Scientist: The target is an FNR-like transcriptional regulator from Leuconostoc: MSHSEFACVKAAPIFSHLPDDIIAQLVNISTHQKKYSAGSYIYEPDDDLSALFVVDSGQVDIFNVNDNGQELLLYSLTNHQMDIEASIFTDAKHHHFARAKVDSAICMIRRKDFQALLHRNTSLALKMLNTYGERLTALEQRQISLSLQNADERLVQYFEDLSAIRMSKTFHLDVTKKELAASLHITPETLSRLFNKLTRDGKIKLNKREVTLL

The starting minibinder has 72 residues: HEELWRQFEPLFAKSLRRYGGLLALHAQYEEFRRRGESFSPAAQRVLRQHNEGLARLREELAQLRAIVKAIQ

Predicted starting complex, target first:
Amino acid sequence: MSHSEFACVKAAPIFSHLPDDIIAQLVNISTHQKKYSAGSYIYEPDDDLSALFVVDSGQVDIFNVNDNGQELLLYSLTNHQMDIEASIFTDAKHHHFARAKVDSAICMIRRKDFQALLHRNTSLALKMLNTYGERLTALEQRQISLSLQNADERLVQYFEDLSAIRMSKTFHLDVTKKELAASLHITPETLSRLFNKLTRDGKIKLNKREVTLL
Amino acid sequence: HEELWRQFEPLFAKSLRRYGGLLALHAQYEEFRRRGESFSPAAQRVLRQHNEGLARLREELAQLRAIVKAIQ
């Protein structure tokens, strides 16, 4: 079997702990290294999910297209990363586009062979869950970044609403920072940074729990 | 154990569907931001649903890890 295909699969963290003879059996069955030029599609929505892949070199972007024709990037895969899609356990069809961003080489693994390997090797399931957990963490970090970008607007609007209700530019906060942060869908730490930012920018004065819109 | 794998696969598929749903909610919120509609009730509902889904996904991941440990 090709040493480059063995090295490709062995380097993927999801497989790297497996005995070499198990990896060699998988590679013998999954002998397909395929090359894609930049801009080429690996799969599109509704294609049968008959194989998964590991990126040997390059970059593959996984994305959707909305009704307006806009591409919405879901995640990218670089060297040694494996594409795991939810439909492997459901209808076995792709629901996304996969496109090479740069010239890329991938190692294809048959879905059935991967599933058989998973059932024989519980350590593989743990590795999949760890990869999945890393993607969850990345999504949480994106969510925090989005919240911060818009949170000063939400906080200013909250203060403007209070000012209108109380018919004064100076008013007392009746809620804790924790309660206010929860109502605005941000963390207390984000809220504290926003108070400091708005004060520095000359948009509010804060004295204990008394806020003055400037 | 075949019984434990029969528990694992549907739960993992459910959690992967939830992950995909969270990606879709994230994309919906980005669209609201691009249109200047970040504070609309619809945009705020999307953010709330996303945060709730993240919490549920974390719980499902913990359950999946527990099943794998029981198989071992």

Where do they meet?

Colleague: The binder's two helices lie along a mostly helical site, from target L118 to R154, with hydrophobic L129, Y132, L136 and L139 beside charged E140 and R142. All structures and binding effects here are computed predictions, not measurements.

Scientist: In binder helix 1, F12, L16 and Y19 all touch target Y132; in helix 2, L64 touches target L129. Does F12→I/L16→K/Y19→F/L64→F strengthen or weaken binding?

Colleague: It is predicted to weaken it, with no reliable pose. Lysine in a hydrophobic patch may be costly, but any of the replacements could contribute.

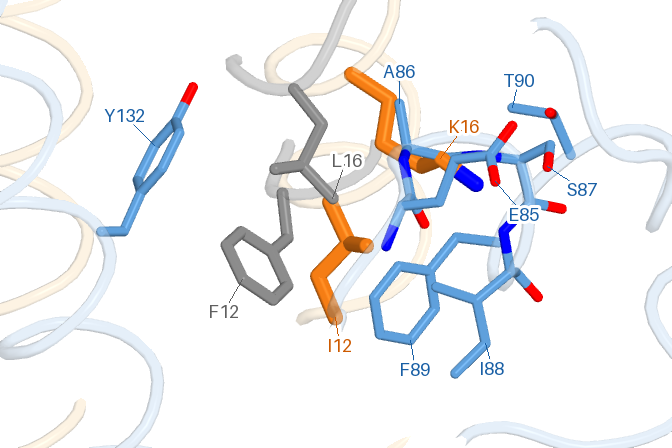
F12→I/L16→K overlaid on the baseline pose, with old side chains gray, new ones orange, and target residues including A86, F89 and Y132 blue. The close-ups each come from a single predicted structure, whose polar contacts are dashed; the text goes by what most predictions agree on, which may be fewer bonds.

Scientist: L61, in helix 2, rests against target L129. Is L61→V harmful or helpful?

Colleague: Neither, the prediction suggests. Valine makes no consistent contact, so leucine's reach seems dispensable. The baseline stays.

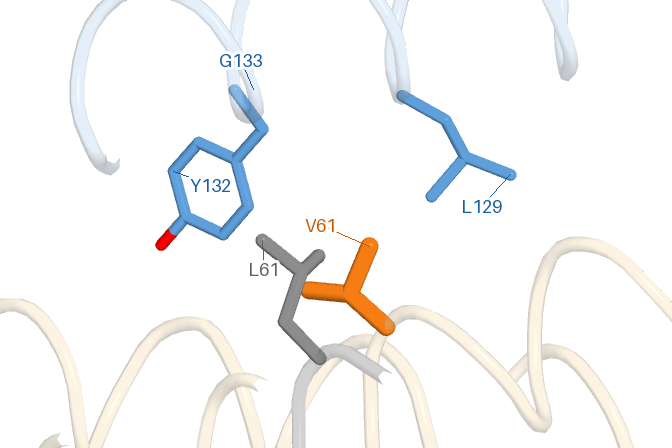
L61→V near target L129, Y132 and G133.

Scientist: L23, in helix 1, touches target L74, and L64 meets target L129. Does the L23→M/L64→P mutant bind less or more avidly than the baseline?

Colleague: Less avidly, as modelled, and its placement is uncertain. Proline probably disrupts helix 2, though methionine's effect isn't separated.

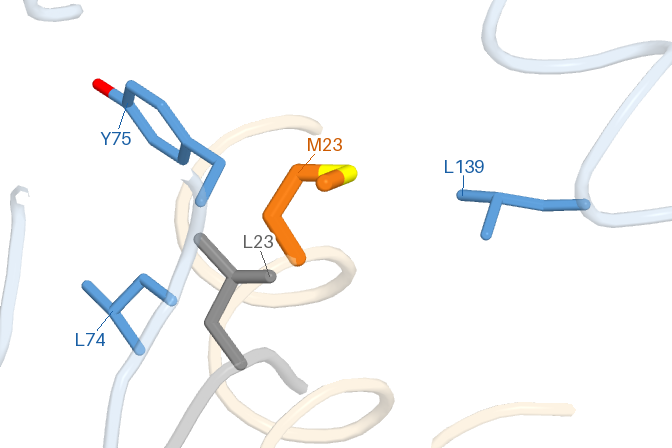
L23→M near target L74, Y75 and L139.

Scientist: H26 touches target R142 and L146, L47 grazes target Q143, R48 has no regular partner, and terminal Q72 hydrogen-bonds to target T122. What does H26→Y/L47→E/R48→T/Q72→T do to affinity?

Colleague: It leaves predicted affinity about the same, and isn't kept. Y26 meets target L139 and R142, T72 still touches target T122 without the bond, and E47 and T48 are unengaged. Gains and losses may cancel.

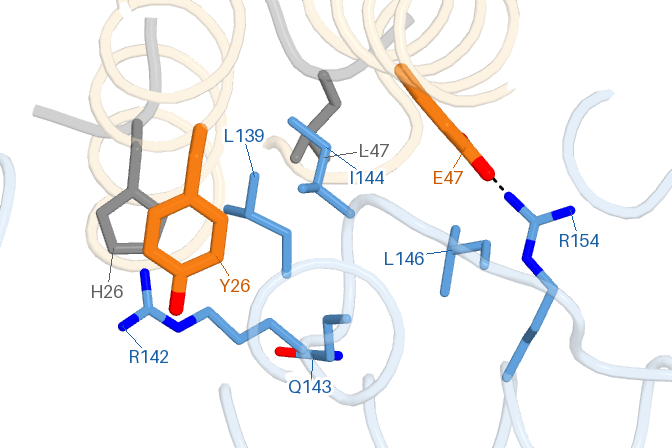
H26→Y/L47→E near target L139, R142 and Q143.

Scientist: Binder loop residue S38 hydrogen-bonds to target N150, while Q44 in helix 2 has no lasting contact. True or false: S38→Y/Q44→E costs binding.

Colleague: False; predicted binding is retained, as is the baseline. Y38 loses the contact and E44 only brushes target S183 and H185, suggesting that bond is expendable.

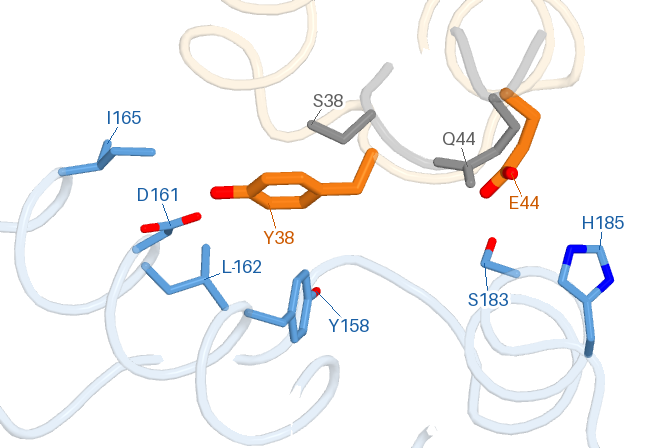
S38→Y/Q44→E near target Y158, S183 and H185, with the old binder overlaid on the new pose.

Scientist: V68, late in helix 2, nestles against target T122, A125 and L126, while R48 is free. Does R48→Q/V68→R strengthen or weaken binding?

Colleague: It is predicted to weaken it. No dependable pose emerges, but a long, charged arginine plausibly fits poorly in valine's largely nonpolar niche.

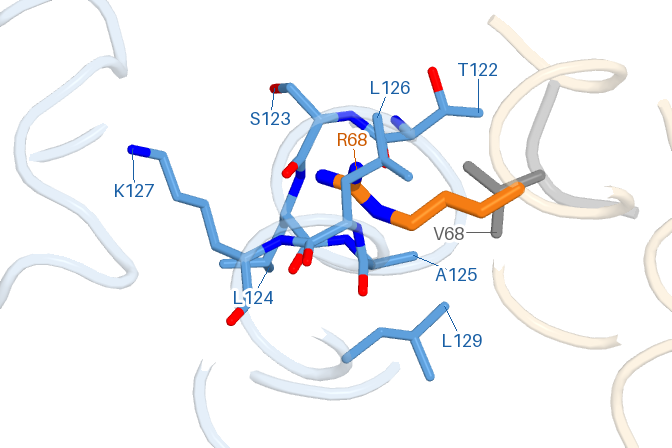
V68→R overlaid on the baseline pose near target T122, A125 and L126.

Scientist: E31, in helix 1, just grazes target Q70. Is E31→D harmful or helpful?

Colleague: Neither, by the prediction, so it is set aside. The shorter aspartate loses a contact that probably contributes little.

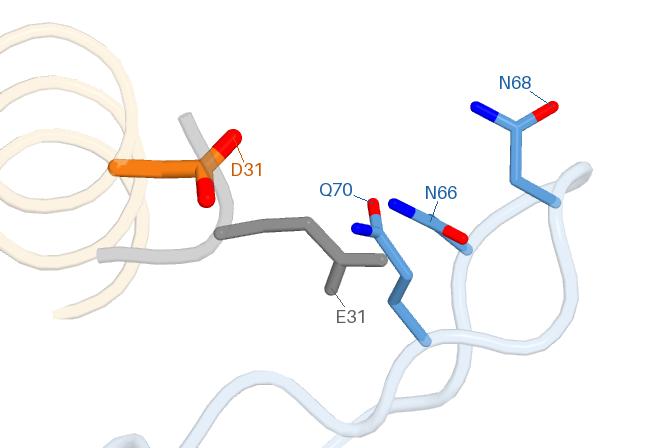
E31→D near target N66, N68 and Q70.

Scientist: L23 touches target L74, and F39 in the binder's loop leans on target R154. Does L23→E/F39→Q bind less or more avidly?

Colleague: More avidly, as modelled, and it becomes the baseline. E23 forms a salt bridge with target R142. Q39 hydrogen-bonds to target N150's backbone and touches target E153 and R154. Hydrogen bonds appear elsewhere too, including binder Q44 to target N150. Either replacement could drive the gain.

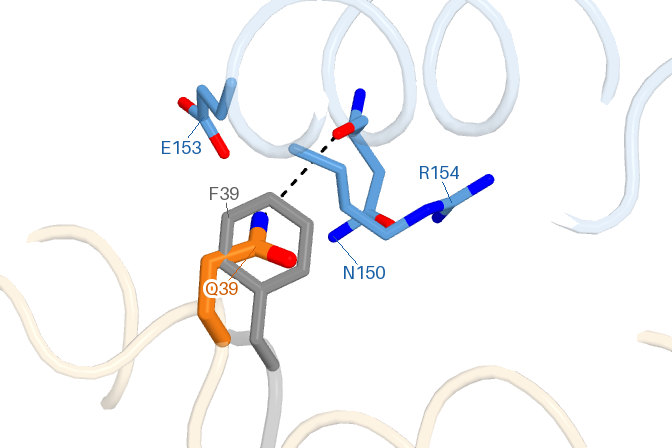
F39→Q near target N150, E153 and R154.

Scientist: H50, in helix 2, now touches target Q143. What does H50→F do to affinity?

Colleague: It reduces predicted affinity. Phenylalanine reaches target L139, Q143 and L146, but binder Q39 loses target R154, and Q44 loses its bond to target N150. Better local packing may come at the expense of contacts around the loop.

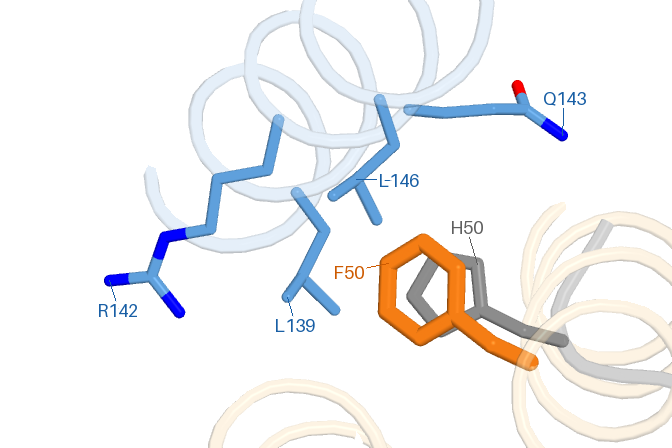
H50→F near target L139, Q143 and L146.

Scientist: E23 pairs with target R142. True or false: E23→K costs binding.

Colleague: True, predicted binding falls. Lysine touches target L74 but puts a positive charge beside target R142, probably turning attraction into repulsion. E23 stays.

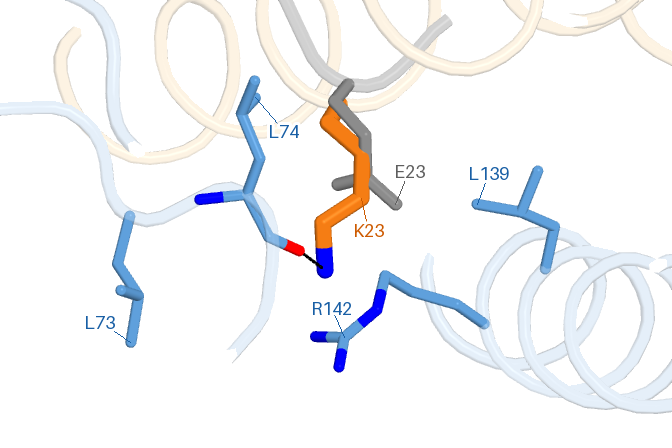
E23→K near target L74 and R142.

Scientist: Q39 bonds to target N150 and H50 touches target Q143. Further along helix 2, L54 meets target L139, E140 and Q143, and L57 meets target Y132 and L136. Does Q39→F/H50→F/L54→M/L57→A strengthen or weaken binding?

Colleague: It is predicted to strengthen it, and all four enter the baseline. F39 lies against target R154, L184 and H185. F50 and M54 share target L139 and E140, while M54 and A57 touch target L136. Nonpolar packing may outweigh the hydrogen bonds lost. Since H50→F alone is unfavorable, context seems to matter, or the others compensate for it.

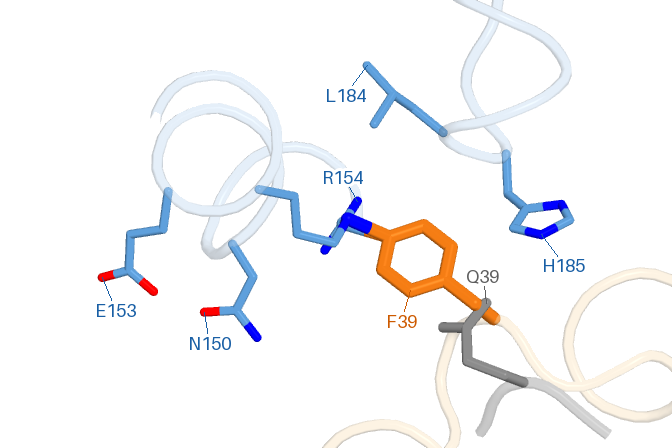
Q39→F near target R154, L184 and H185.

Scientist: E9 hydrogen-bonds to target H119, and L16 touches target A86 and Y132. Y29 meets target Q143 and L146, and L47 also meets target Q143. Is E9→L/L16→I/Y29→M/L47→H harmful or helpful?

Colleague: Very harmful, by the prediction, with no trustworthy pose. Leucine cannot keep E9's hydrogen bond, and isoleucine's branching may fit poorly, but the blame can't be assigned.

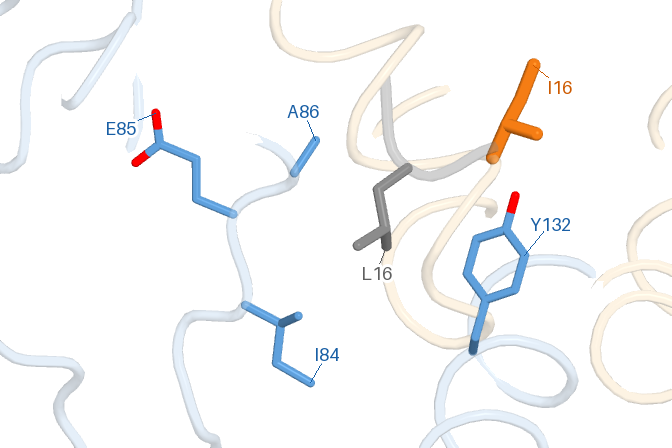
L16→I overlaid on the baseline pose near target I84, A86 and Y132.

Scientist: L61 still touches target L129. On this baseline, does L61→V bind less or more avidly?

Colleague: About equally avidly, as modelled, so leucine stays. Valine touches target Y132 instead; the position again seems to tolerate a smaller hydrophobic residue.

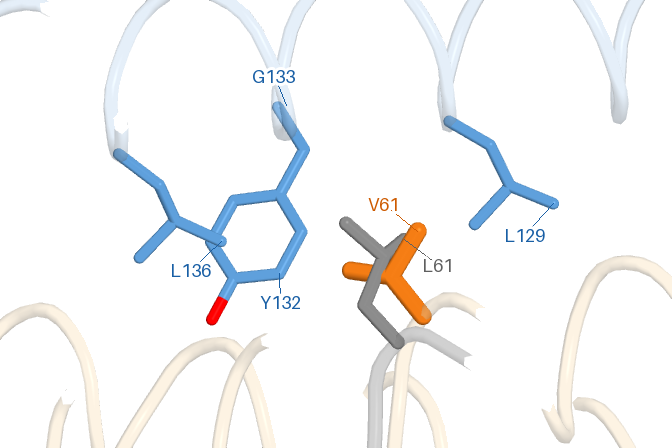
L61→V near target L129, Y132 and L136.

Scientist: Y29, in helix 1, covers target Q143 and L146, and L64 meets target L129. What does Y29→Q/L64→M do to affinity?

Colleague: It sharply reduces predicted affinity and leaves the pose unresolved. Losing the aromatic ring, leucine's branched shape, or both could be responsible.

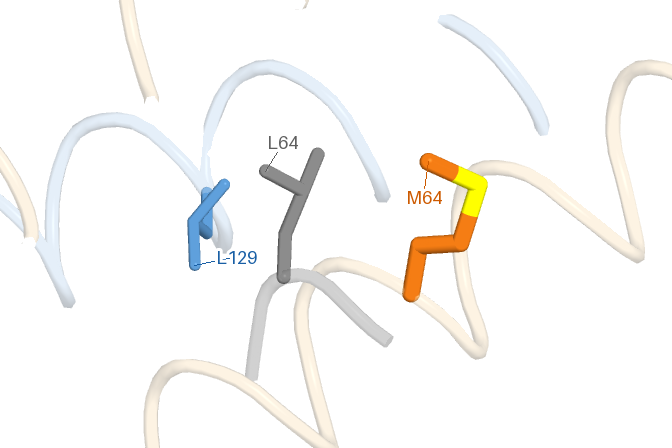
L64→M overlaid on the baseline pose beside target L129.

Scientist: Take L64 alone, against target L129. True or false: L64→H costs binding.

Colleague: True, and the predicted loss is large. There is no reliable pose to inspect, but a polar ring probably suits this leucine-to-leucine contact poorly. A need for leucine's shape would also fit the mutants carrying phenylalanine, proline or methionine here.

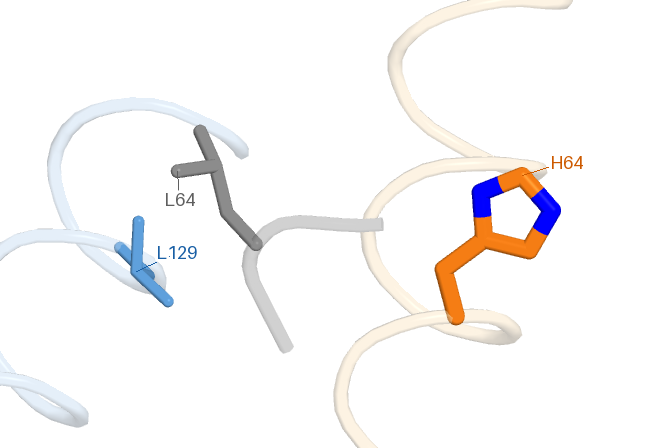
L64→H overlaid on the baseline pose beside target L129.

Scientist: G20, in helix 1, hardly reaches target L74. Does G20→P strengthen or weaken binding?

Colleague: It is predicted to strengthen it greatly, and joins the baseline. Proline sits against target L74 and H96, while binder Y19 gains a hydrogen bond to target L74's backbone. Proline often disrupts helices, but here its ring may fill a gap and hold the backbone in a useful shape.

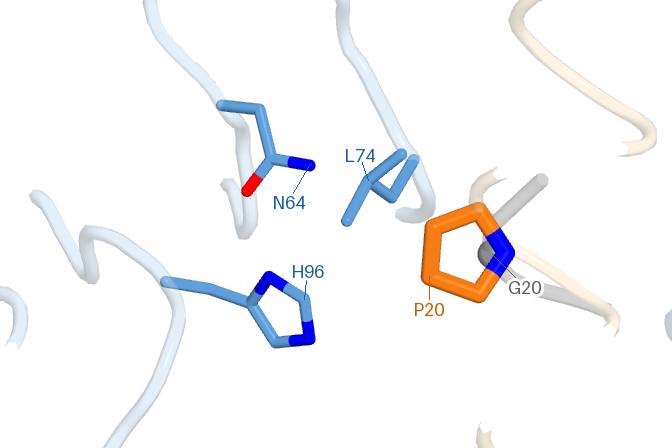
G20→P near target N64, L74 and H96.

Scientist: In helix 1, L22 skims target L136 and L139, while R33 touches target L146 and N150 and forms a salt bridge with target E153. Is L22→D/R33→E harmful or helpful?

Colleague: Very harmful, the prediction says. Neither new residue holds a contact, and the binder shifts. Aspartate may be unwelcome near the leucines, and glutamate may repel target E153.

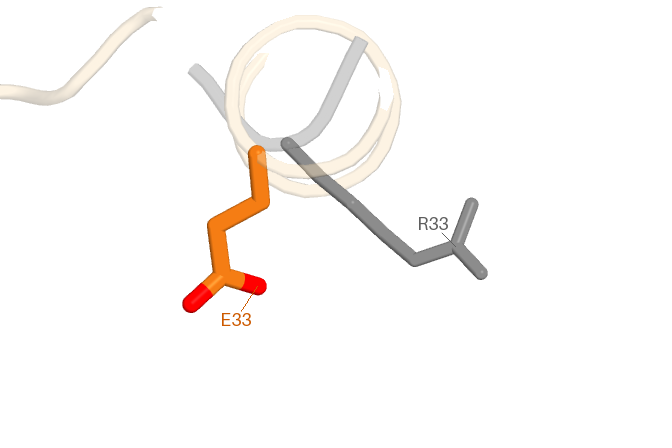
R33→E with the old binder overlaid on the new pose and no target residue near enough to draw.

Scientist: Which design is best overall?

Colleague: The one carrying L23→E/H50→F/L54→M/L57→A/G20→P, with F39 restored. Its interface is confidently modelled, and it is predicted to bind far better than the start: HEELWRQFEPLFAKSLRRYPGLEALHAQYEEFRRRGESFSPAAQRVLRQFNEGMARAREELAQLRAIVKAIQ

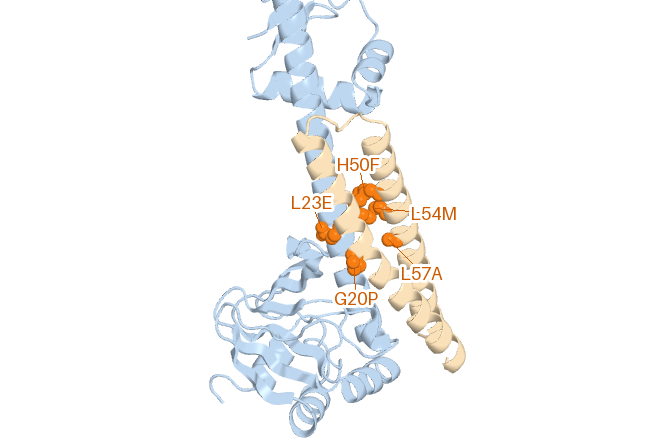
The final complex, with the target pale blue, the binder pale orange, and side chains differing from the start as orange spheres.

Scientist: What does this target want from a binder?

Colleague: The predictions favor a hydrophobic face with matched charges alongside. Single replacements give the clearest support: proline at binder position 20 against target L74 and H96, glutamate over lysine at 23 beside target R142, and leucine at 64 against target L129.

Grouped replacements and contacts suggest keeping binder F12, L16 and Y19 around target Y132, aromatic Y29 on target L146, compact V68 by target A125, and positive R33 opposite target E153. F39, F50, M54 and A57 are favored as a set, while positions 31, 38 and 61 tolerate the changes tried.

The predictions argue against positive charge at 23, histidine at 64 and, less certainly, charges at 16, 22 or 68, where the binder faces largely nonpolar target surface.